The target was a DUF1320 domain-containing protein from Lentisphaerota, and the sequence used may be just one domain of it. Its site combined a helical surface, bearing acidic, basic and hydrophobic side chains, with a short neighbouring strand.

Target sequence: MGNYLDYGTLEQRMTAVRLQALCNVEGAELTGLAAAVIERAEALVDSFAAVRYQVPMTRNELLEEWTLRIAEYELYKRGPGGAVPEKIRESYRECLDRLADLSAGKLQFSTAVSQPASARGQSLDVPGGESFFDSKSMNGY

The binder was a nanobody, numbered here sequentially along its chain rather than by an antibody scheme.

Starting sequence: QVQLQESGGGLVQAGGSLRLSCAASGNTFRLYILGWYRQAPGKEREFVAAISRNGTTAYADSVKGRFTISRDNAKNTVYLQMNSLKPEDTAVYYCASRLGDYWGQGTQVTVSS

Computed backbone of the complex, before any changes:
């Protein structure tokens, strides 16, 4: 479904009951609305990553979690009254801080294709992905 | 409930090495991503490294190449191997759930020049 986050994962993490309550719809309409929220969350992640990386990036569990937290925030924000629990808002803020670090080059993923660290040791990825743009020209953050 | 218990901190000379450990227990969902943060006196807590259950890693630029995060999923233990230590690495190091819900008590690392 998505590049970083699937609807099934979002539903498992939030529960179907909570999703239905926040979206005030069910069935195919719920799935369609949730997919749109996921797409927007992924676009936000990509807007930060595109400063230094080709987007979409290779999927990983950290990108999935950040996308999930953003999607969760957006679902609460659009729900009745627009109230977002403080825990959800704090998680969203943490994700934005890590995405800003990604844009600034202060945080880097391993570029090795899903290789466990046990055999290779370190991910000395000094190039940090060869699709870097000059960060001054990308101003994505 | 989640418990995170750090060990391995101490005093070391610049250029030396330490290995931190964090024993994690609790709901597997909340332990999916584990990591290390640090806080020096008078400074904000900063991200150091994170690792997912399948081995995806991320590092702060200031430690990349010197620190290595790893985990043993059978023991639910995450490690931080810290090499080429500098006085700037002096801080309390916290093991954390990536979800931000749980933190360990912290372990002091002091690097003398």
């Amino acid at each position: 479904m998505g590049n970083y986050l699937d609807y099934g994962t979002l539903e498992q993490r939030m529960t179907a009951v909570r999703l239905q309550a926040l979206c005030n719809v069910e069935g195919a309409e719920l799935t369609g609305l949730a997919a749109a929220v996921i797409e927007r969350a992924e676009a936000l992640v990509d807007s930060f990553a595109a400063v230094r990386y080709q987007v979409p990036m290779t999927r990983n569990e950290l990108l999935e979690e950040w996308t999930l937290r953003i999607a969760e925030y957006e679902l609460y924000k659009r729900g009745p009254g627009g109230a977002v629990p403080e825990k959800i808002r704090e998680s969203y803020r943490e994700c934005l801080d890590r995405l800003a670090d990604l844009s600034a080059g202060k945080l880097q993923f391993s570029t090795a294709v899903s290789q466990p660290a046990s055999a290779r040791g370190q991910s000395l990825d000094v190039p940090g992905g060869e699709s870097f743009f000059d960060s001054k020209s990308m101003n994505g953050y | 409930q989640v418990q995170l218990q750090e060990s391995g901190g101490g005093l070391v000379q610049a250029g030396g090495s330490l290995r931190l450990s964090c024993a994690a227990s609790g709901n597997t969902f909340r332990l999916y991503i584990l990591g290390w943060y640090r806080q020096a006196p008078g400074k904000e807590r900063e991200f150091v490294a994170a690792i997912s259950r399948n081995g995806t890693t991320a590092y702060a630029d200031s430690v990349k190449g010197r620190f290595t995060i790893s985990r043993d999923n059978a023991k639910n233990t995450v490690y931080l191997q810290m090499n080429s230590l500098k006085p700037e690495d002096t801080a309390v190091y916290y093991c954390a759930s990536r979800l931000g819900d749980y933190w360990g008590q912290g372990t002091q690392v002091t690097v003398s020049s």

All structures and outcomes below came from a structural model and, however plausible, remain untested predictions.

In the starting complex, the binder's CDR1 and CDR2 loops gathered around the target's Glu61 and Leu62, and CDR3 reached the target's Arg69. The binder's Thr57, Tyr59 and Asp61 formed backbone hydrogen bonds with the target's Ser110, Gln108 and Lys106, respectively. Each step edited the binder, starting from the best design so far, and the contact partners named for an edited residue all belong to the target.

The first step combined I33T in CDR1 with A58Y in CDR2. Ile33 had rested against Leu62 and Glu65, and Ala58 against Leu107 and Phe109. The variant ranked worse than the starting design and was dropped. The model could not place it reliably. Threonine offers less hydrophobic surface and tyrosine needs far more room than alanine, so either edit could have been responsible.

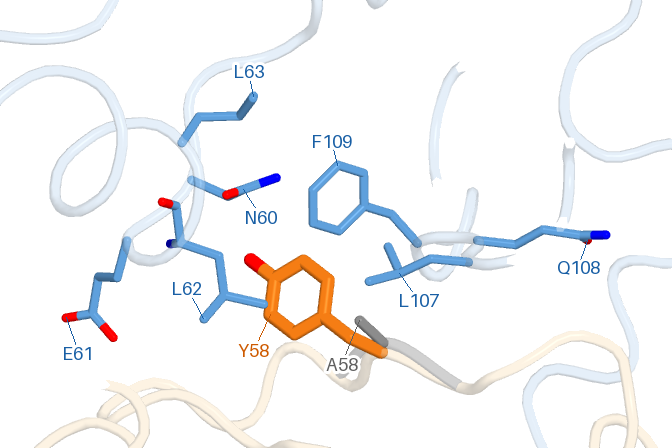
A58Y overlaid on the earlier pose near Leu62, Leu107 and Phe109, with the old side chain gray, the new one orange and target residues blue. Here and below, any dashes link polar atoms that lie close in one sampled model; a bond that most other predictions lack is treated as absent in the text.

Next, S52H and N54H altered CDR2, where Ser52 and Asn54 both touched and hydrogen bonded to Glu61, the latter through a backbone group. The result was a large predicted loss, and the pair was discarded. No dependable binding arrangement emerged. Two imidazole rings may have crowded the loop around the glutamate, though their effects could not be separated.

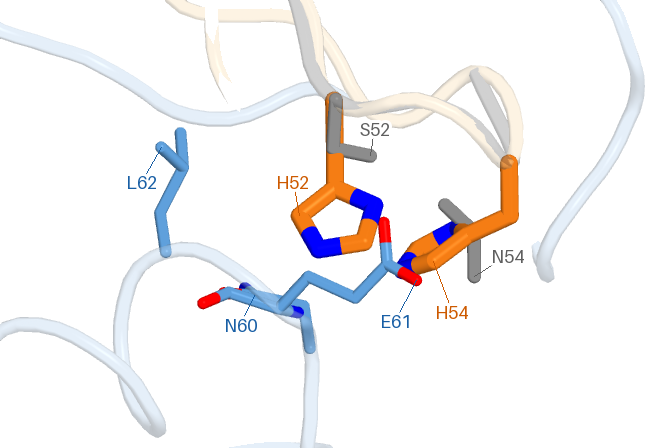
S52H and N54H overlaid on the earlier pose beside the target's Asn60, Glu61 and Leu62.

Y32R replaced a CDR1 tyrosine that lay against Glu61 and formed a hydrogen bond with it. This edit was predicted to be damaging and was not kept. The binder's position became uncertain, leaving the cause open. Although arginine complements a glutamate in charge, the target's Arg13 was also nearby and may have opposed it.

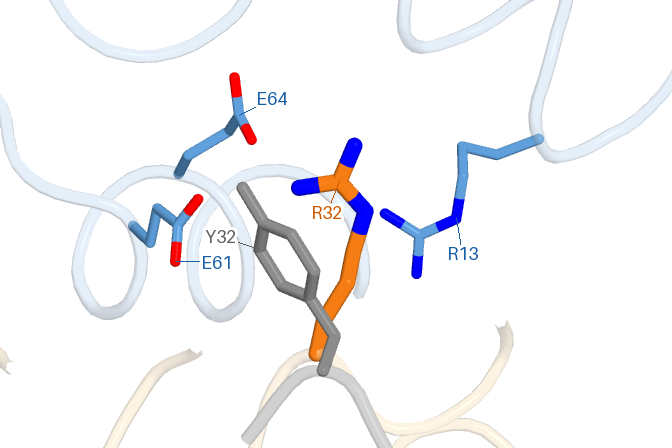
Y32R with the target's Arg13, Glu61 and Glu64.

The following step, R98L, changed a CDR3 arginine that only grazed Leu62, Glu65, Trp66 and Cys95. It ranked better and became the best design so far. Leucine made similarly light contact with Leu62, Trp66 and Glu94, but the binder shifted, bringing its Leu99 against the target's Trp66 and Glu94 and its Ile33 against Glu61. Removing a long, charged side chain from a partly hydrophobic patch probably let CDR3 settle more comfortably. Meanwhile, the binder's Phe29 left the target's Arg13 and its Tyr32 left Glu61, so those contacts appeared dispensable.

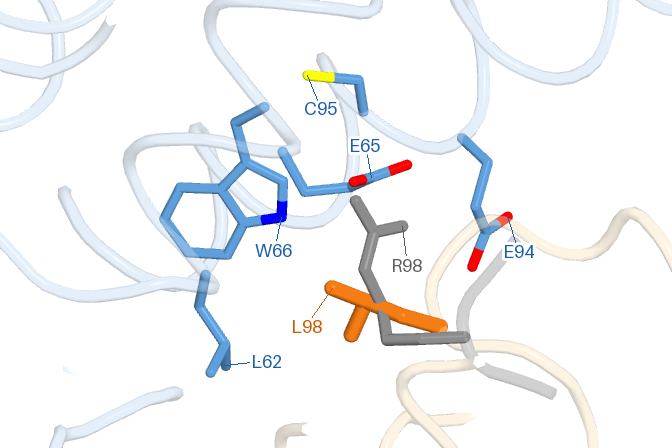
R98L among the target's Leu62, Glu65, Trp66, Glu94 and Cys95.

T56L and D101Q were then tried together. Thr56 in CDR2 touched Asn60 and Leu62, while the binder's Asp101 in CDR3 formed a salt bridge with Arg69, hydrogen bonded to Ser91 and contacted Lys87. The modelled interaction got much weaker, and both edits were abandoned. The variant had no well-defined placement. Losing a negative charge beside two basic residues was a plausible cause, but a poor fit of the leucine could not be excluded.

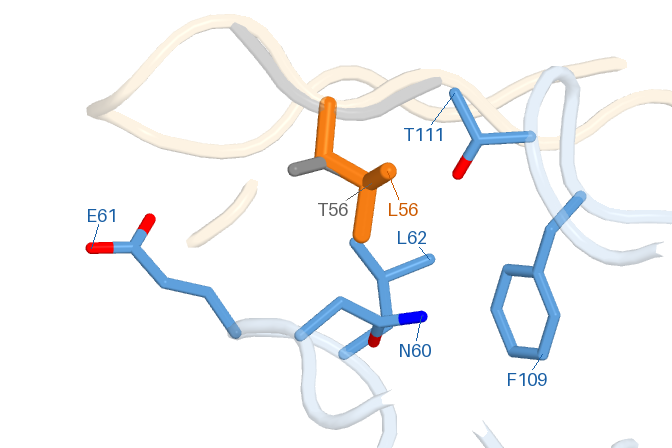
T56L overlaid on the earlier pose near the target's Asn60, Leu62 and Phe109.

Another step paired R53L with A58S, both in CDR2. Arg53 formed salt bridges with Glu61, Glu64 and Glu65 and a backbone hydrogen bond with Glu61, although it also sat near the like charge of Arg13. Ala58 still lay against Leu107 and Phe109. The pair was predicted to destabilize the complex severely and was rejected. The model found no convincing way to dock it. Leucine could not pair with the acidic cluster, and serine put a hydroxyl on a hydrophobic surface, so both were possible liabilities.

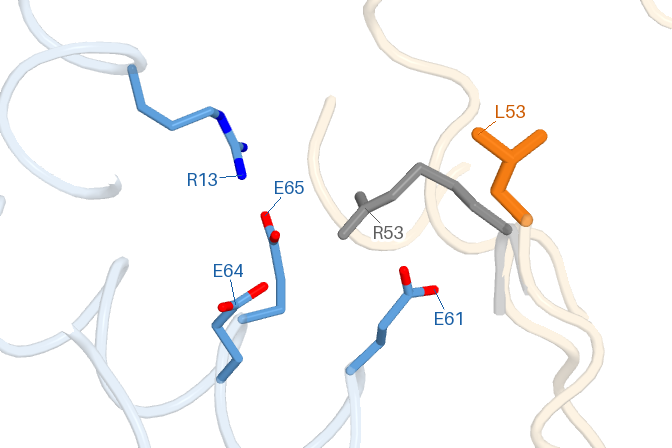
R53L overlaid on the earlier pose with the target's Arg13, Glu61, Glu64 and Glu65.

I33L exchanged the CDR1 isoleucine, now touching Glu61, Leu62 and Glu65, for its isomer. The design ranked far worse, and isoleucine stayed. No new contacts could be assigned with confidence. Because size and hydrophobicity were essentially unchanged, the loss suggested a need for isoleucine's particular shape, which branches closer to the backbone.

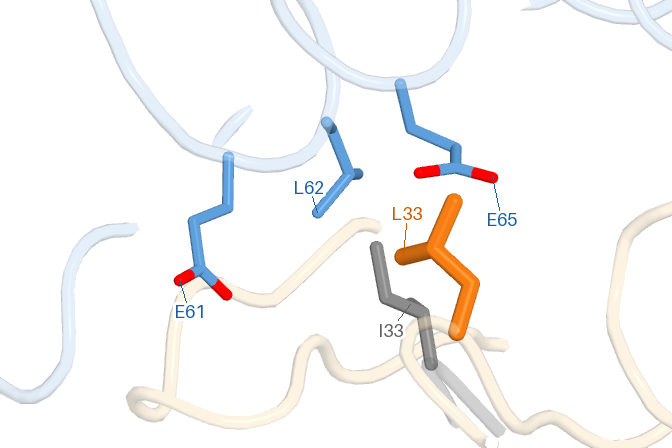
I33L against the target's Glu61, Leu62 and Glu65.

Y59P altered the CDR2 residue whose backbone hydrogen bonded to that of Gln108. A large predicted loss followed, so the edit was set aside. The complex no longer had a trustworthy geometry. Proline lacks an amide hydrogen and restricts the backbone, and it probably disrupted the pairing with the target's strand.

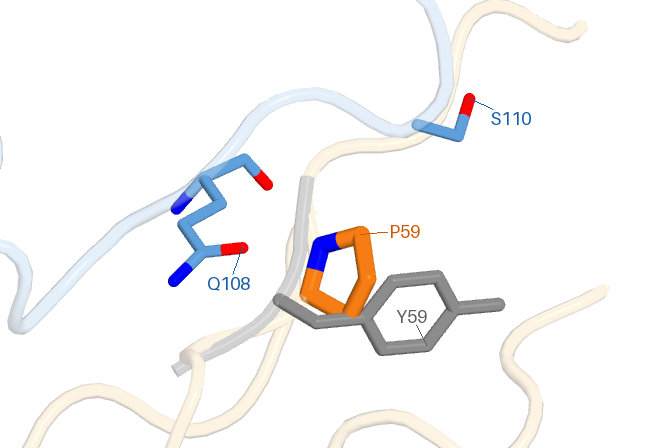
Y59P overlaid on the earlier pose beside the target's Gln108 and Ser110.

A58V was combined with L99R in the next step. Ala58 in CDR2 faced Leu107 and Phe109, and Leu99 in CDR3 contacted Trp66, Arg69, Glu94 and Cys95. The combination was predicted to be highly damaging and went no further. Its placement on the target was unresolved. Valine may have been too bulky against the strand, or the long, positive arginine may have been hard to accommodate next to the target's Arg69.

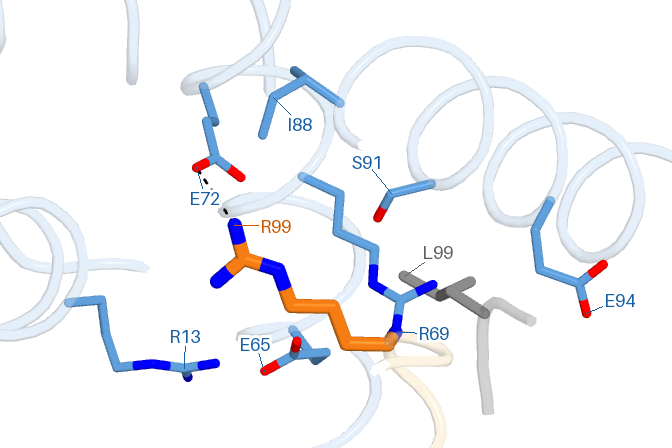
L99R with the target's Glu65, Arg69, Ser91 and Glu94.

N54R and T57L came next, both in CDR2. Asn54 touched Glu61 and made a backbone hydrogen bond to it, while Thr57 paired backbone to backbone with Ser110. The modelled interaction got much stronger, making this the best design so far. Both hydrogen bonds survived, Arg54 added a salt bridge with Glu61, and Leu57 leaned against Ser110. As the binder moved, its Ile33 lost the target's Glu61 and its Tyr37 lost Glu94. Better charge matching and extra contact along the strand could each have helped, but neither edit was tested alone.

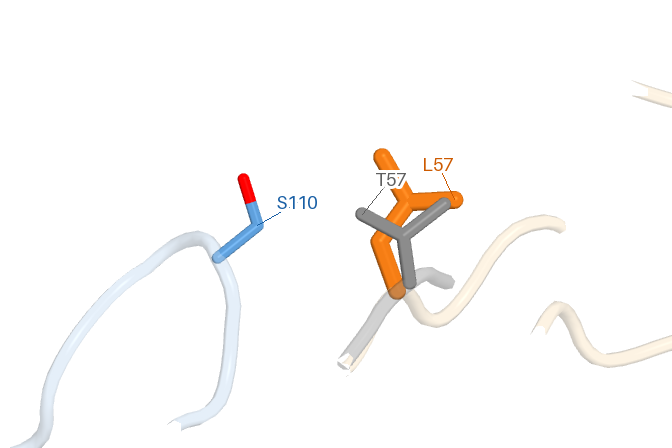
T57L beside the target's Ser110, with the old binder overlaid on the new pose.

The subsequent step made Y32R in CDR1 and A58E in CDR2. Tyr32 by then merely brushed Arg13, whereas Ala58 retained its contact with Leu107 and Phe109. This variant ranked far worse and was not carried forward. The model gave it no credible binding position. Burying a carboxylate against hydrophobic residues would be costly, but Y32R had already been unfavourable alone in an earlier design, so the loss could not be assigned to glutamate.

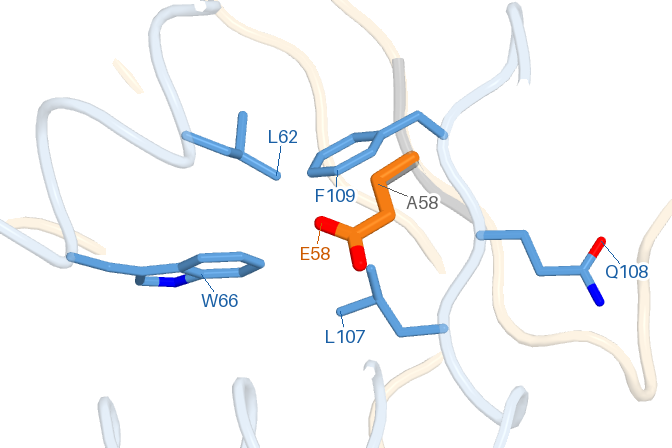
A58E overlaid on the earlier pose near the target's Leu62, Trp66, Leu107 and Phe109.

L57K replaced the CDR2 leucine that touched Ser110 and paired with its backbone. The edit was predicted to be tolerated, with no real change in rank, and leucine was retained. Lysine kept the backbone hydrogen bond but gave up the packing, and a shift restored the hydrogen bond between the binder's Tyr37 and the target's Glu94. The leucine's own contact therefore seemed replaceable.

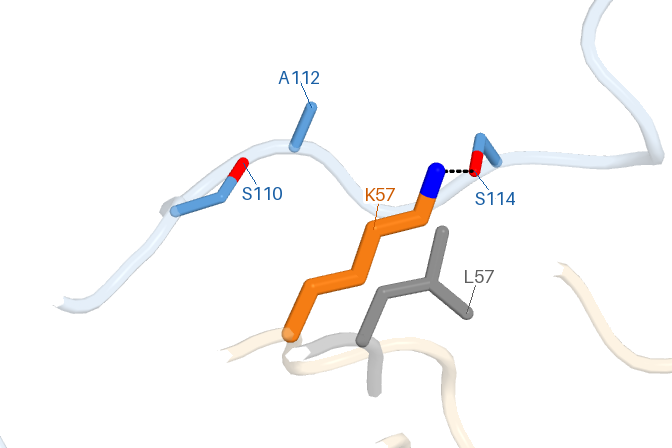
L57K with the target's Ser110, Ala112 and Ser114.

L99A shortened the CDR3 leucine lying against Trp66, Arg69, Glu94 and Cys95. It brought a large predicted gain and became the best design so far. Alanine still touched Arg69 and gained a backbone hydrogen bond with Ser91. The binder repositioned so that its Ile33 regained the target's Glu61, its Tyr37 hydrogen bonded to Glu94 and its Leu98 met Glu65. The smaller side chain probably allowed a closer approach to the helices. The salt bridge between the binder's Arg54 and the target's Glu61 disappeared, suggesting it was not essential.

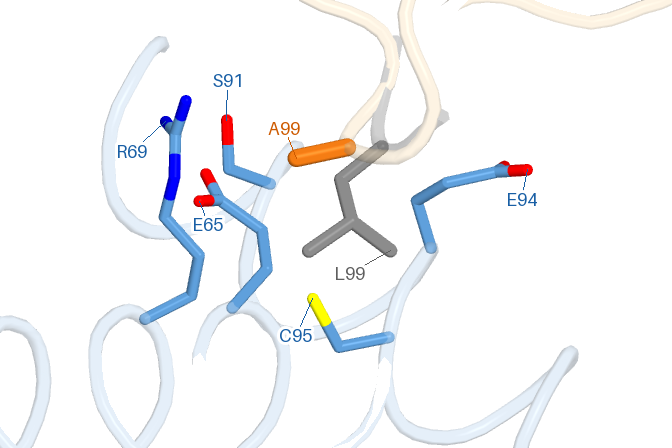
L99A near the target's Arg69, Ser91, Glu94 and Cys95, with the old binder overlaid on the new pose.

T56I changed the CDR2 threonine that sat against Asn60 and Leu62. The design ranked about the same, and the edit was not adopted. Despite some movement of the binder, isoleucine touched the same residues. Both side chains are beta-branched, and the threonine hydroxyl apparently offered no special advantage.

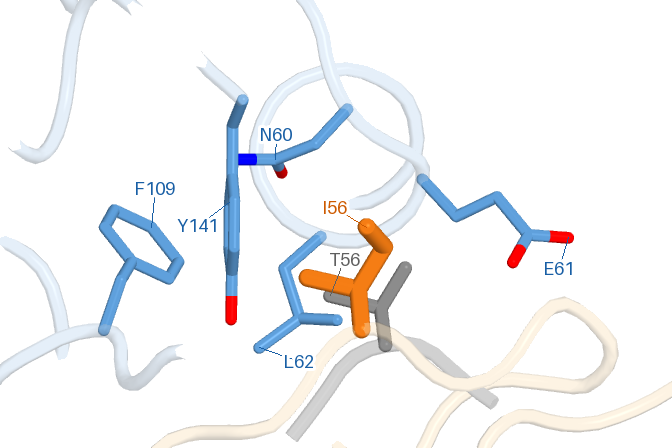
T56I near the target's Asn60, Leu62 and Phe109.

R54K swapped the CDR2 arginine, which contacted Glu61 and made a backbone hydrogen bond to it, for the other strongly basic residue. The modelled interaction was essentially unchanged, so arginine remained. Lysine still lay against Glu61 in a shifted pose, though without the hydrogen bond. Either long, positive side chain seemed to suit this acidic spot.

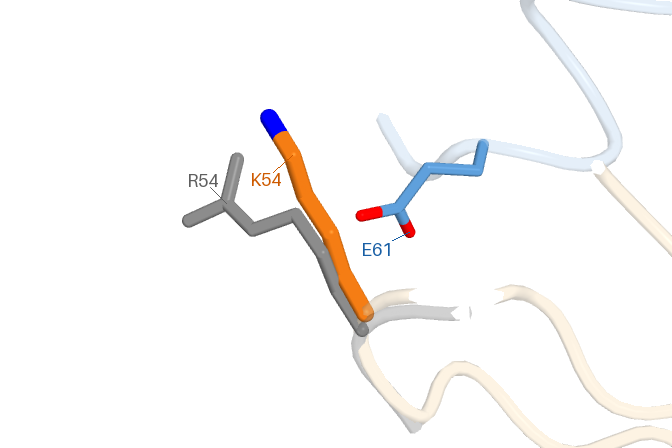
R54K beside the target's Glu61.

R30K and D101Y were then combined. Arg30 in CDR1 had no consistent contact with the target, and the binder's Asp101 in CDR3 held its salt bridge with Arg69. The pair ranked worse and was dropped. Lys30 likewise found no stable partner, while Tyr101 hydrogen bonded to Arg69 and Glu72 and touched Arg69, Lys87 and Ser91. With the accompanying shift, the binder's Asp61 gained a hydrogen bond to the target's Gln108, and its Leu98 lost Glu65. The added contacts may not have compensated for the salt bridge, although an indirect effect of R30K remained possible.

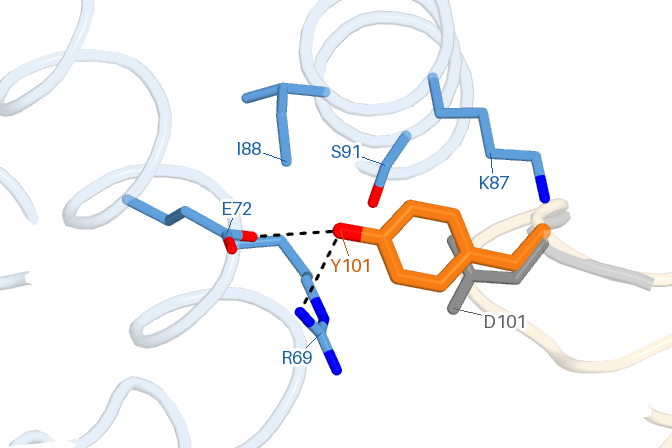
D101Y among the target's Arg69, Glu72, Lys87 and Ser91.

The best design overall carried N54R, T57L, R98L and L99A. It ranked far better than the starting nanobody, and its interface was predicted with confidence.

Final sequence: QVQLQESGGGLVQAGGSLRLSCAASGNTFRLYILGWYRQAPGKEREFVAAISRRGTLAYADSVKGRFTISRDNAKNTVYLQMNSLKPEDTAVYYCASLAGDYWGQGTQVTVSS

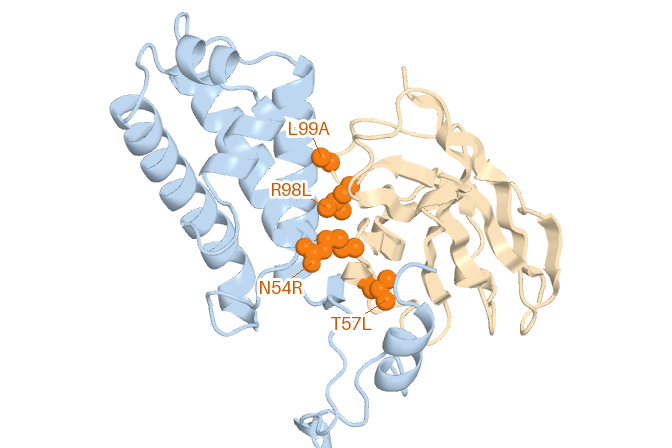
The whole final complex, with the target pale blue, the binder pale orange and the side chains that differ from the start shown as orange spheres.

Taken together, the predictions favoured a binder that gripped the target's Glu61 and Leu62, paired with its strand and kept CDR3 compact. At the first of these sites, the binder did best with isoleucine at 33, serine at 52, arginine or lysine at 54, and threonine or isoleucine at 56. Along the strand, the backbones of binder residues 57, 59 and 61 carried the pairing, with leucine or lysine acceptable at 57. Alanine at 58 faced the target's Leu107 and Phe109, and every variant replacing it ranked lower, though each included a second edit. From the framework, the binder's Tyr37, Phe47 and Lys64 engaged the target's Glu94, Leu107 and Gln108, respectively.

Against the helices, the predictions favoured leucine at binder position 98, by the target's Leu62 and Trp66, and the small alanine at 99. On evidence from paired edits only, they also favoured keeping the binder's Arg53 and its Asp101, the partner of the target's Arg69. The clearest things to avoid were arginine at binder position 32, leucine at 33, proline at 59 and bulk at 99.